Sequence variants of a minibinder against a CheX-like protein

The starting design was a helical minibinder of 79 residues that could not be placed reliably on its target, a chemotaxis phosphatase CheX-like domain-containing protein from Selenomonadaceae. Nothing was assayed; every structure and every effect on binding was predicted by a model.

Target sequence: MKILIVDDARIAVSQRLEADGSPLVVGLAACEDAFFTLAGGYSGVSLDGMEELAVDAVSELFNVINGRFSSEMRARRHAVSIVDPPRHRYGAALPADAPISRPIASPFGTMRIAAAREEFLPA

Starting binder: DEDLEIVLDAIREAFESDDPDEAIEKLFEALAQSRVSKSIALIVLLFYAFIIEIAQYDGEELDEEDLEEVGREVYEEYR

Each mutant was made from the best binder so far, called the parent sequence, and compared with it.

The first mutant, Leu46Val/Tyr57Met, shortened one side chain and removed an aromatic ring from another, both in binder helix 3. Applied to this binder, it yielded a looser predicted complex. Without a dependable pose, no lost contact could be named, and neither mutation could be blamed alone.

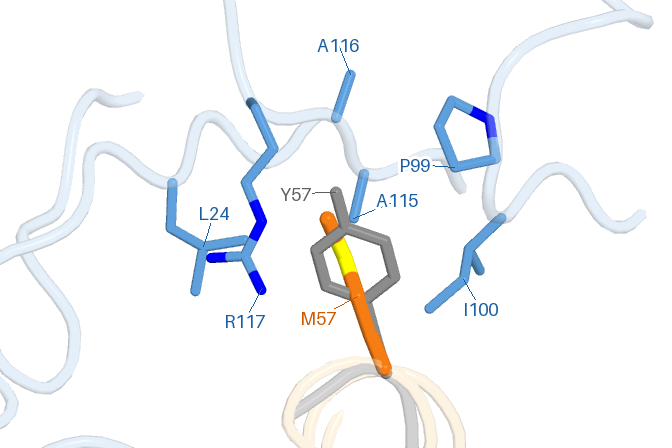
Tyr57Met is shown with the old side chain in gray, the new in orange, and target residues including Leu24, Ile100 and Arg117 in blue. Only one of the repeated predictions is pictured each time, with dashes for its possible hydrogen bonds; the text counts only contacts that most of the models share.

Leu42Val put a smaller, beta-branched residue into helix 3. Versus the parent sequence, it was predicted to bind worse. Valine has less reach than leucine and favors helices less, and either property may have mattered.

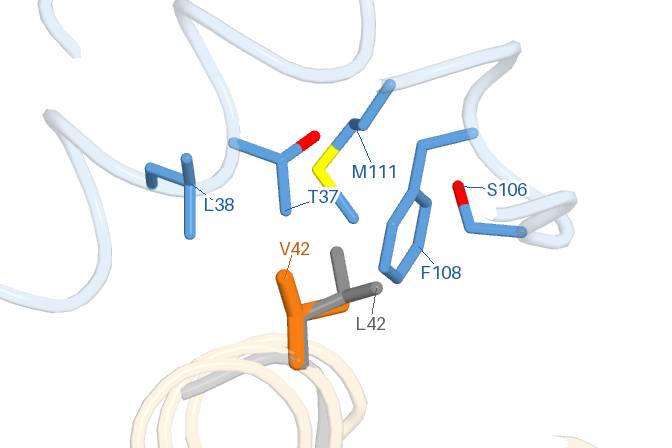
Leu42Val is shown with target Thr37, Leu38, Phe108 and Met111.

Val74Asp/Glu77Lys added an acid to helix 4 and reversed a nearby charge. Our model suggested that the pair hindered recognition of the target. No reliable contacts were available to explain why.

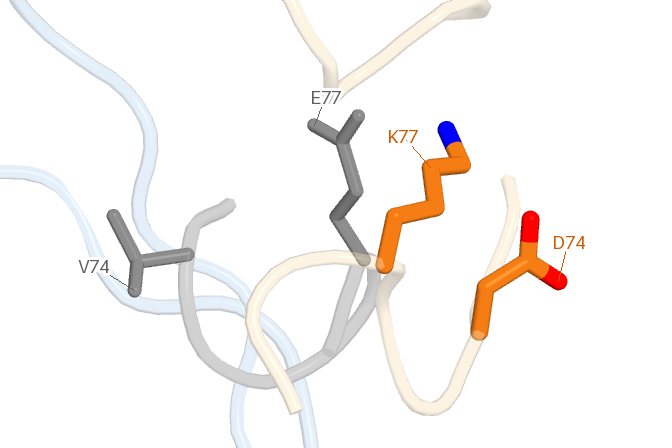
Val74Asp/Glu77Lys is shown with the old binder overlaid on the new pose and no target residue close enough to draw.

Ala30Leu/Ile51Gly added bulk to helix 2 and removed a side chain from helix 3. The modelled interaction lost strength against the parent sequence. Glycine may have loosened its helix, although crowding by the leucine was also possible.

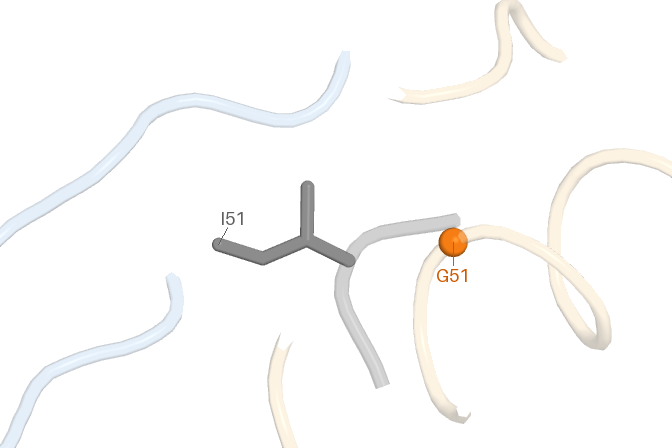
Ile51Gly is shown with the old binder overlaid on the new pose and no target residue nearby.

Lys38Tyr/Glu53Lys exchanged a positive charge for an aromatic ring early in helix 3 and reversed a negative charge further along. It yielded a binder expected to hold the target more loosely. The two effects could not be separated.

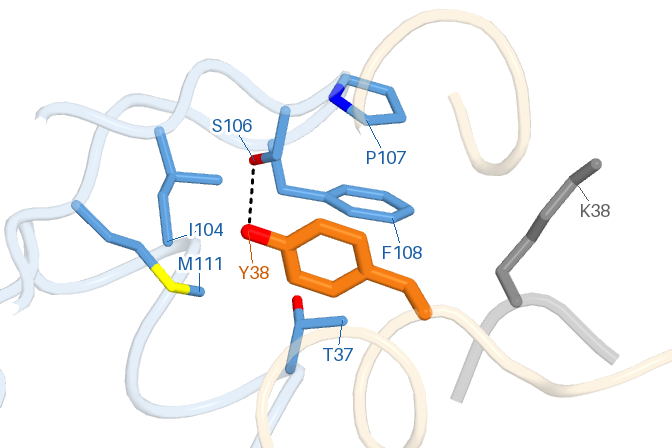
Lys38Tyr is shown with target Thr37, Pro107 and Phe108.

Ile24Val/Phe47Leu trimmed hydrophobic residues in helices 2 and 3. Compared with the parent sequence, it bound worse in the model. Both sites stayed nonpolar, so lost volume or altered shape was a plausible cause.

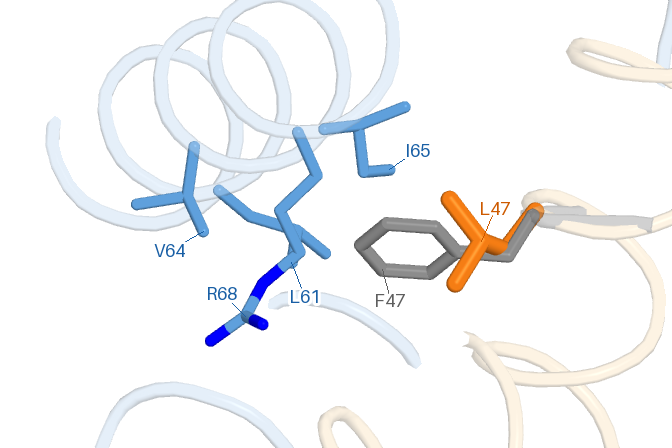
Phe47Leu is shown with target Leu61, Val64, Ile65 and Arg68.

Glu77Arg reversed a single charge in helix 4. The model suggested that recognition was essentially unaffected, and the parent sequence was kept. This tolerance hinted that the earlier lysine here had not been the main problem in its pair.

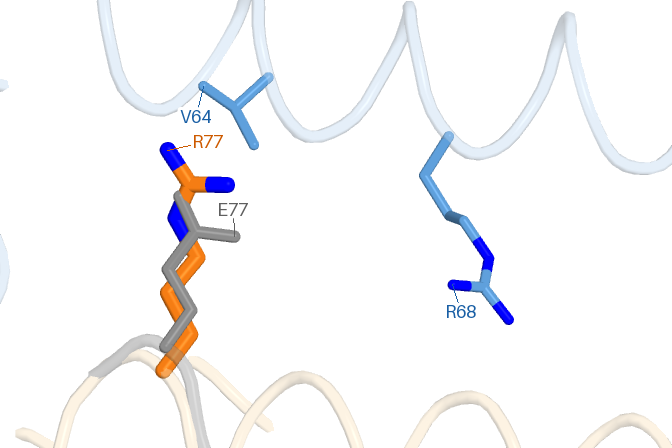
Glu77Arg is shown with target Val64 and Arg68.

Val74Asp was then made alone, replacing a nonpolar residue of helix 4 with an acid. The computed interaction lost strength against the parent sequence. Aspartate was therefore enough to do harm, perhaps because it is costly to bury and forms helices poorly.

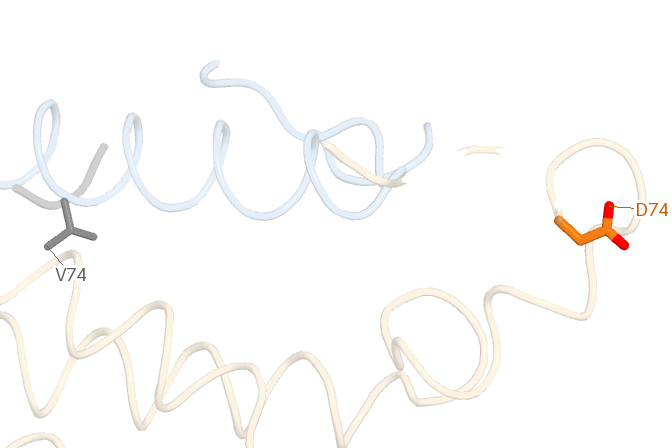
Val74Asp is shown with the old binder overlaid on the new pose and no target residue within drawing range.

Glu73Asp, also in helix 4, kept the negative charge but shortened the side chain by one carbon. It yielded a looser binder in the prediction. Charge alone was apparently insufficient, and glutamate's reach or helix preference may have counted.

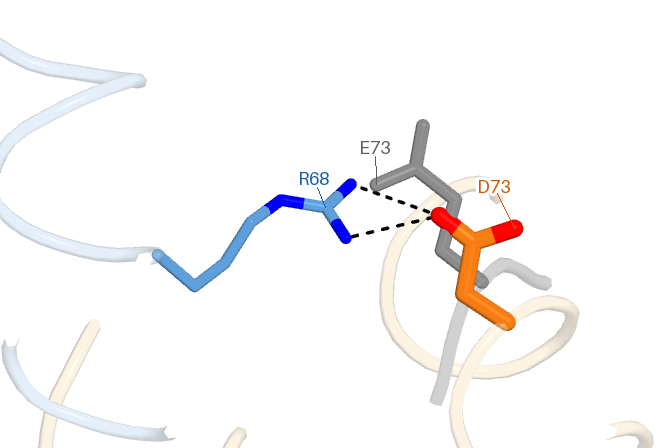
Glu73Asp is shown with target Arg68.

Leu42Phe placed an aromatic ring where valine had been tried. Versus the parent sequence, predicted binding was worse. With both smaller and larger hydrophobic residues disfavored, this position seemed sensitive to shape.

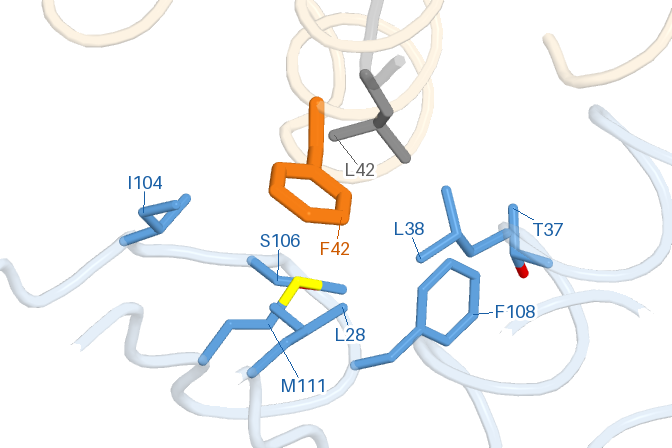
Leu42Phe is shown with target Leu28, Leu38, Phe108 and Met111.

Leu42Glu introduced a charge at the same site. Our model suggested that it hindered recognition. All three replacements were consistent with a nonpolar space fitted to leucine.

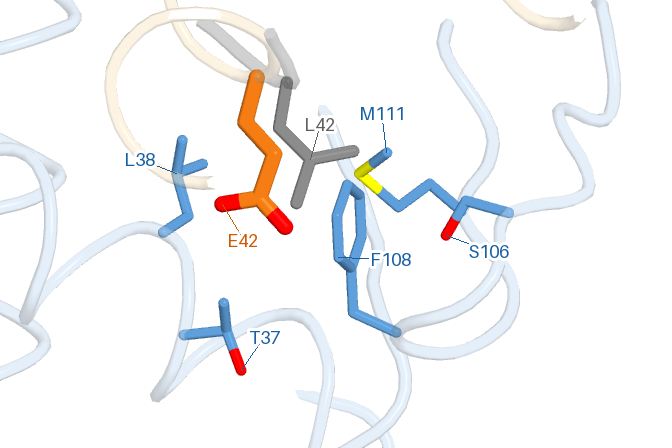
Leu42Glu is shown with target Thr37, Leu38, Phe108 and Met111.

Phe50Ile/Glu73Arg removed a ring from helix 3 and reversed a charge in helix 4. The predicted interaction was weaker than that of the parent sequence, which was still the starting design. Lost packing, the altered charge, or both could have been responsible.

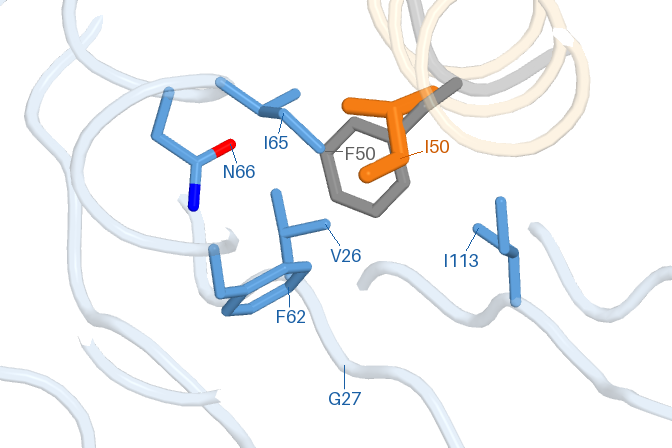
Phe50Ile is shown with target Val26, Phe62, Ile65 and Ile113.

Glu53Ile/Val70Ile replaced an acid in helix 3 and enlarged a nonpolar residue in helix 4, neither of which had assignable contacts. The pair yielded a tighter predicted binder and became the parent sequence. The binder could now be placed, with Ile53 against target Ile100 and Arg102, and Ile70 against target Arg68 and Glu72. Long charged side chains have hydrocarbon stems, which probably offered the isoleucines useful packing surface. Neither mutation was tested alone, so the credit belonged to the pair.

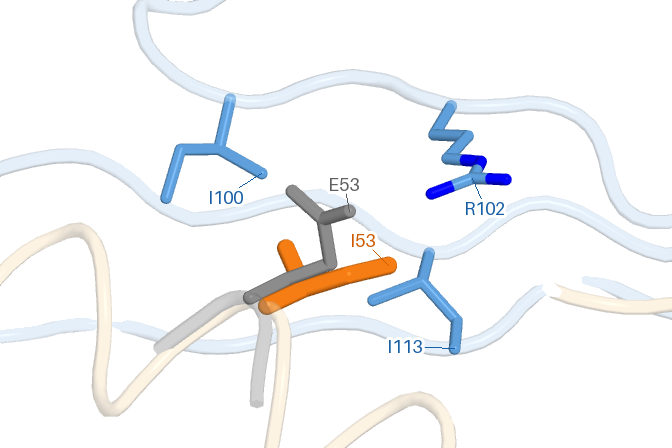
Glu53Ile is shown with target Ile100, Arg102 and Ile113.

Glu73Ala removed a carboxylate that formed a salt bridge with target Arg68. Versus the new parent sequence, it was predicted to bind worse. Alanine only grazed the arginine, and binder Ser39 lost contact with target Thr37. A need for a long acidic side chain here would also fit the earlier aspartate and arginine mutants.

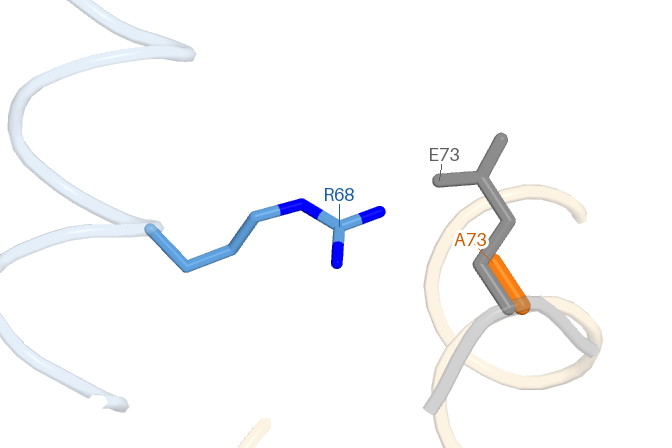
Glu73Ala is shown with target Arg68.

Asp58Ile, in helix 3, removed a carboxylate that formed a salt bridge with target Arg117. Our model suggested that it greatly enhanced recognition, and it was carried forward. Isoleucine nestled against target Phe69, Met73 and His78, and covering this largely nonpolar patch probably outweighed the lost charge pair. Contacts also shifted elsewhere. Binder Asp21 gained a salt bridge to target Arg102, while binder Ile24 and Ile51 met target Ile104 and Arg68, respectively. Binder Phe15, Ile43 and Phe47 parted from target Arg102, Tyr42 and Arg68, in that order.

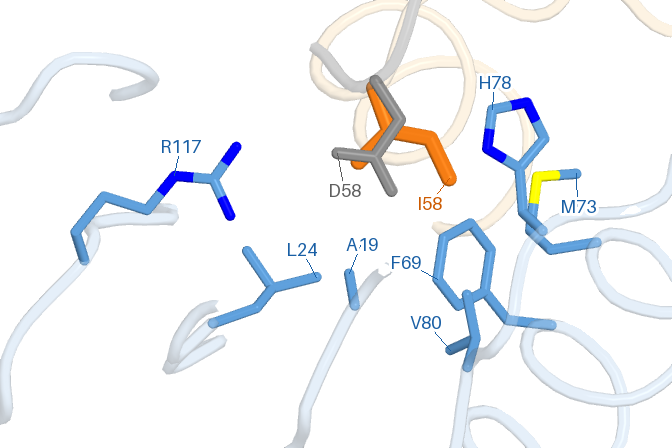
Asp58Ile is shown with target Phe69, Met73, His78 and Arg117.

Ile43Thr/Ile54Arg made two helix 3 positions polar. Binder Ile43 had rested on target Gly41 and Leu61, and binder Ile54 on target Val26 and Phe69. The modelled interaction lost a great deal of strength against the parent sequence. Threonine merely brushed target Leu38, and arginine kept only target Phe69. Binder Ile51 also lost target Arg68 and Phe69, and binder Ser39 lost target Thr37. Polar groups probably disrupted a hydrophobic face, though each mutation's share was unknown.

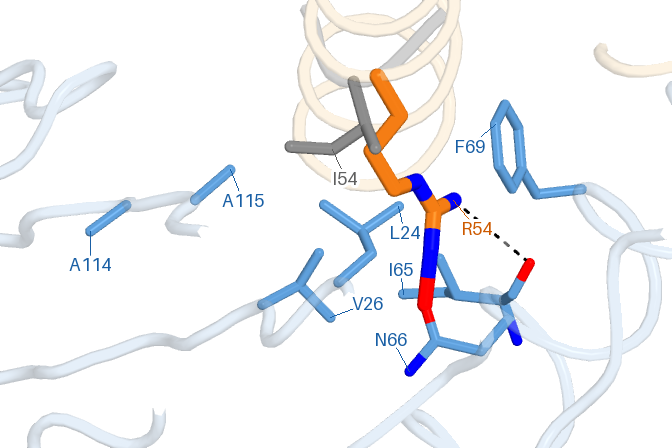
Ile54Arg is shown with target Leu24, Val26, Ile65 and Phe69.

Phe28Ala removed a helix 2 ring that lay against Ser106 and Pro107 in a target loop. It yielded a binder predicted to be tighter and became the parent sequence. Alanine retained the contact with target Ser106, binder Leu46 gained target Met111, and binder Ser39 lost target Thr37. The local contacts did not explain the gain, but the smaller residue may have let helix 3 settle differently.

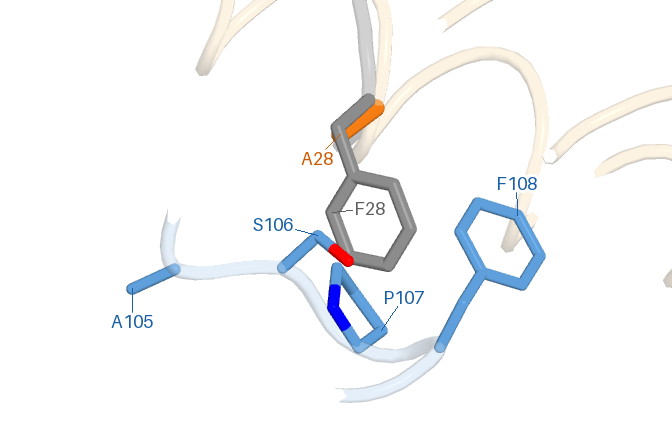
Phe28Ala is shown with target Ser106, Pro107 and Phe108.

Ala41Ser added a hydroxyl to a helix 3 residue touching target Phe108. Versus the parent sequence, it bound about equally well in the model and was not kept. Serine preserved the contact, suggesting that either small residue fitted.

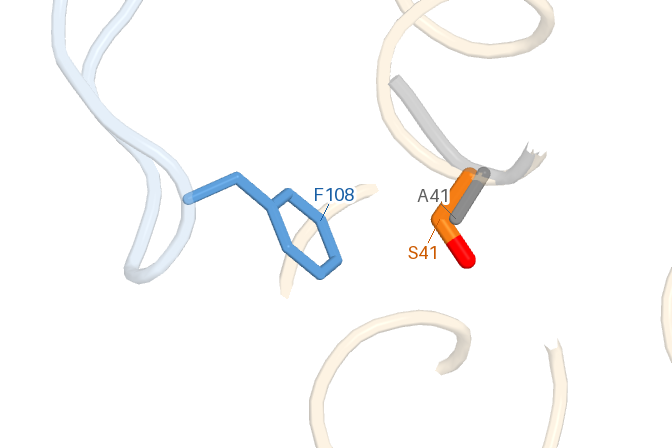
Ala41Ser is shown with target Phe108.

The best design overall carried Phe28Ala/Glu53Ile/Asp58Ile/Val70Ile. It had a confidently modelled interface and was predicted to bind far better than the start.

Final binder: DEDLEIVLDAIREAFESDDPDEAIEKLAEALAQSRVSKSIALIVLLFYAFIIIIAQYIGEELDEEDLEEIGREVYEEYR

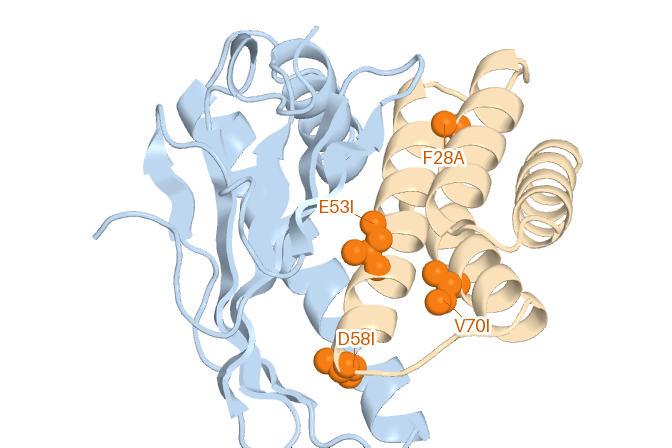
The final complex is shown with the target in pale blue, the binder in pale orange, and side chains that differ from the start as orange spheres.

For this target, the predictions favored a long hydrophobic face on binder helix 3. Binder Leu42, preferred over every replacement tried, sat among target Leu38, Phe108 and Met111. Binder Leu46, Phe47 and Phe50 gathered around target Ile65, binder Ile43 met target Leu61, and binder Ile51 and Ile54 covered target Phe69, although these six were only mutated in pairs. Further along, binder Ile53 and Tyr57 lay against the target's strands, and isoleucine at binder position 58, beside target Met73 and His78, was strongly preferred to aspartate.

Around that face, the predictions favored small residues at binder positions 28 and 41, next to the target loop from Ser106 to Phe108, and isoleucine at 70 together with that at 53. Binder Asp21, Asp66 and Glu73 formed salt bridges with target Arg102, Arg76 and Arg68, respectively, though only the last was probed. The predictions argued against shortening Glu73, placing aspartate at binder position 74, and shrinking the central hydrophobic side chains or making them polar.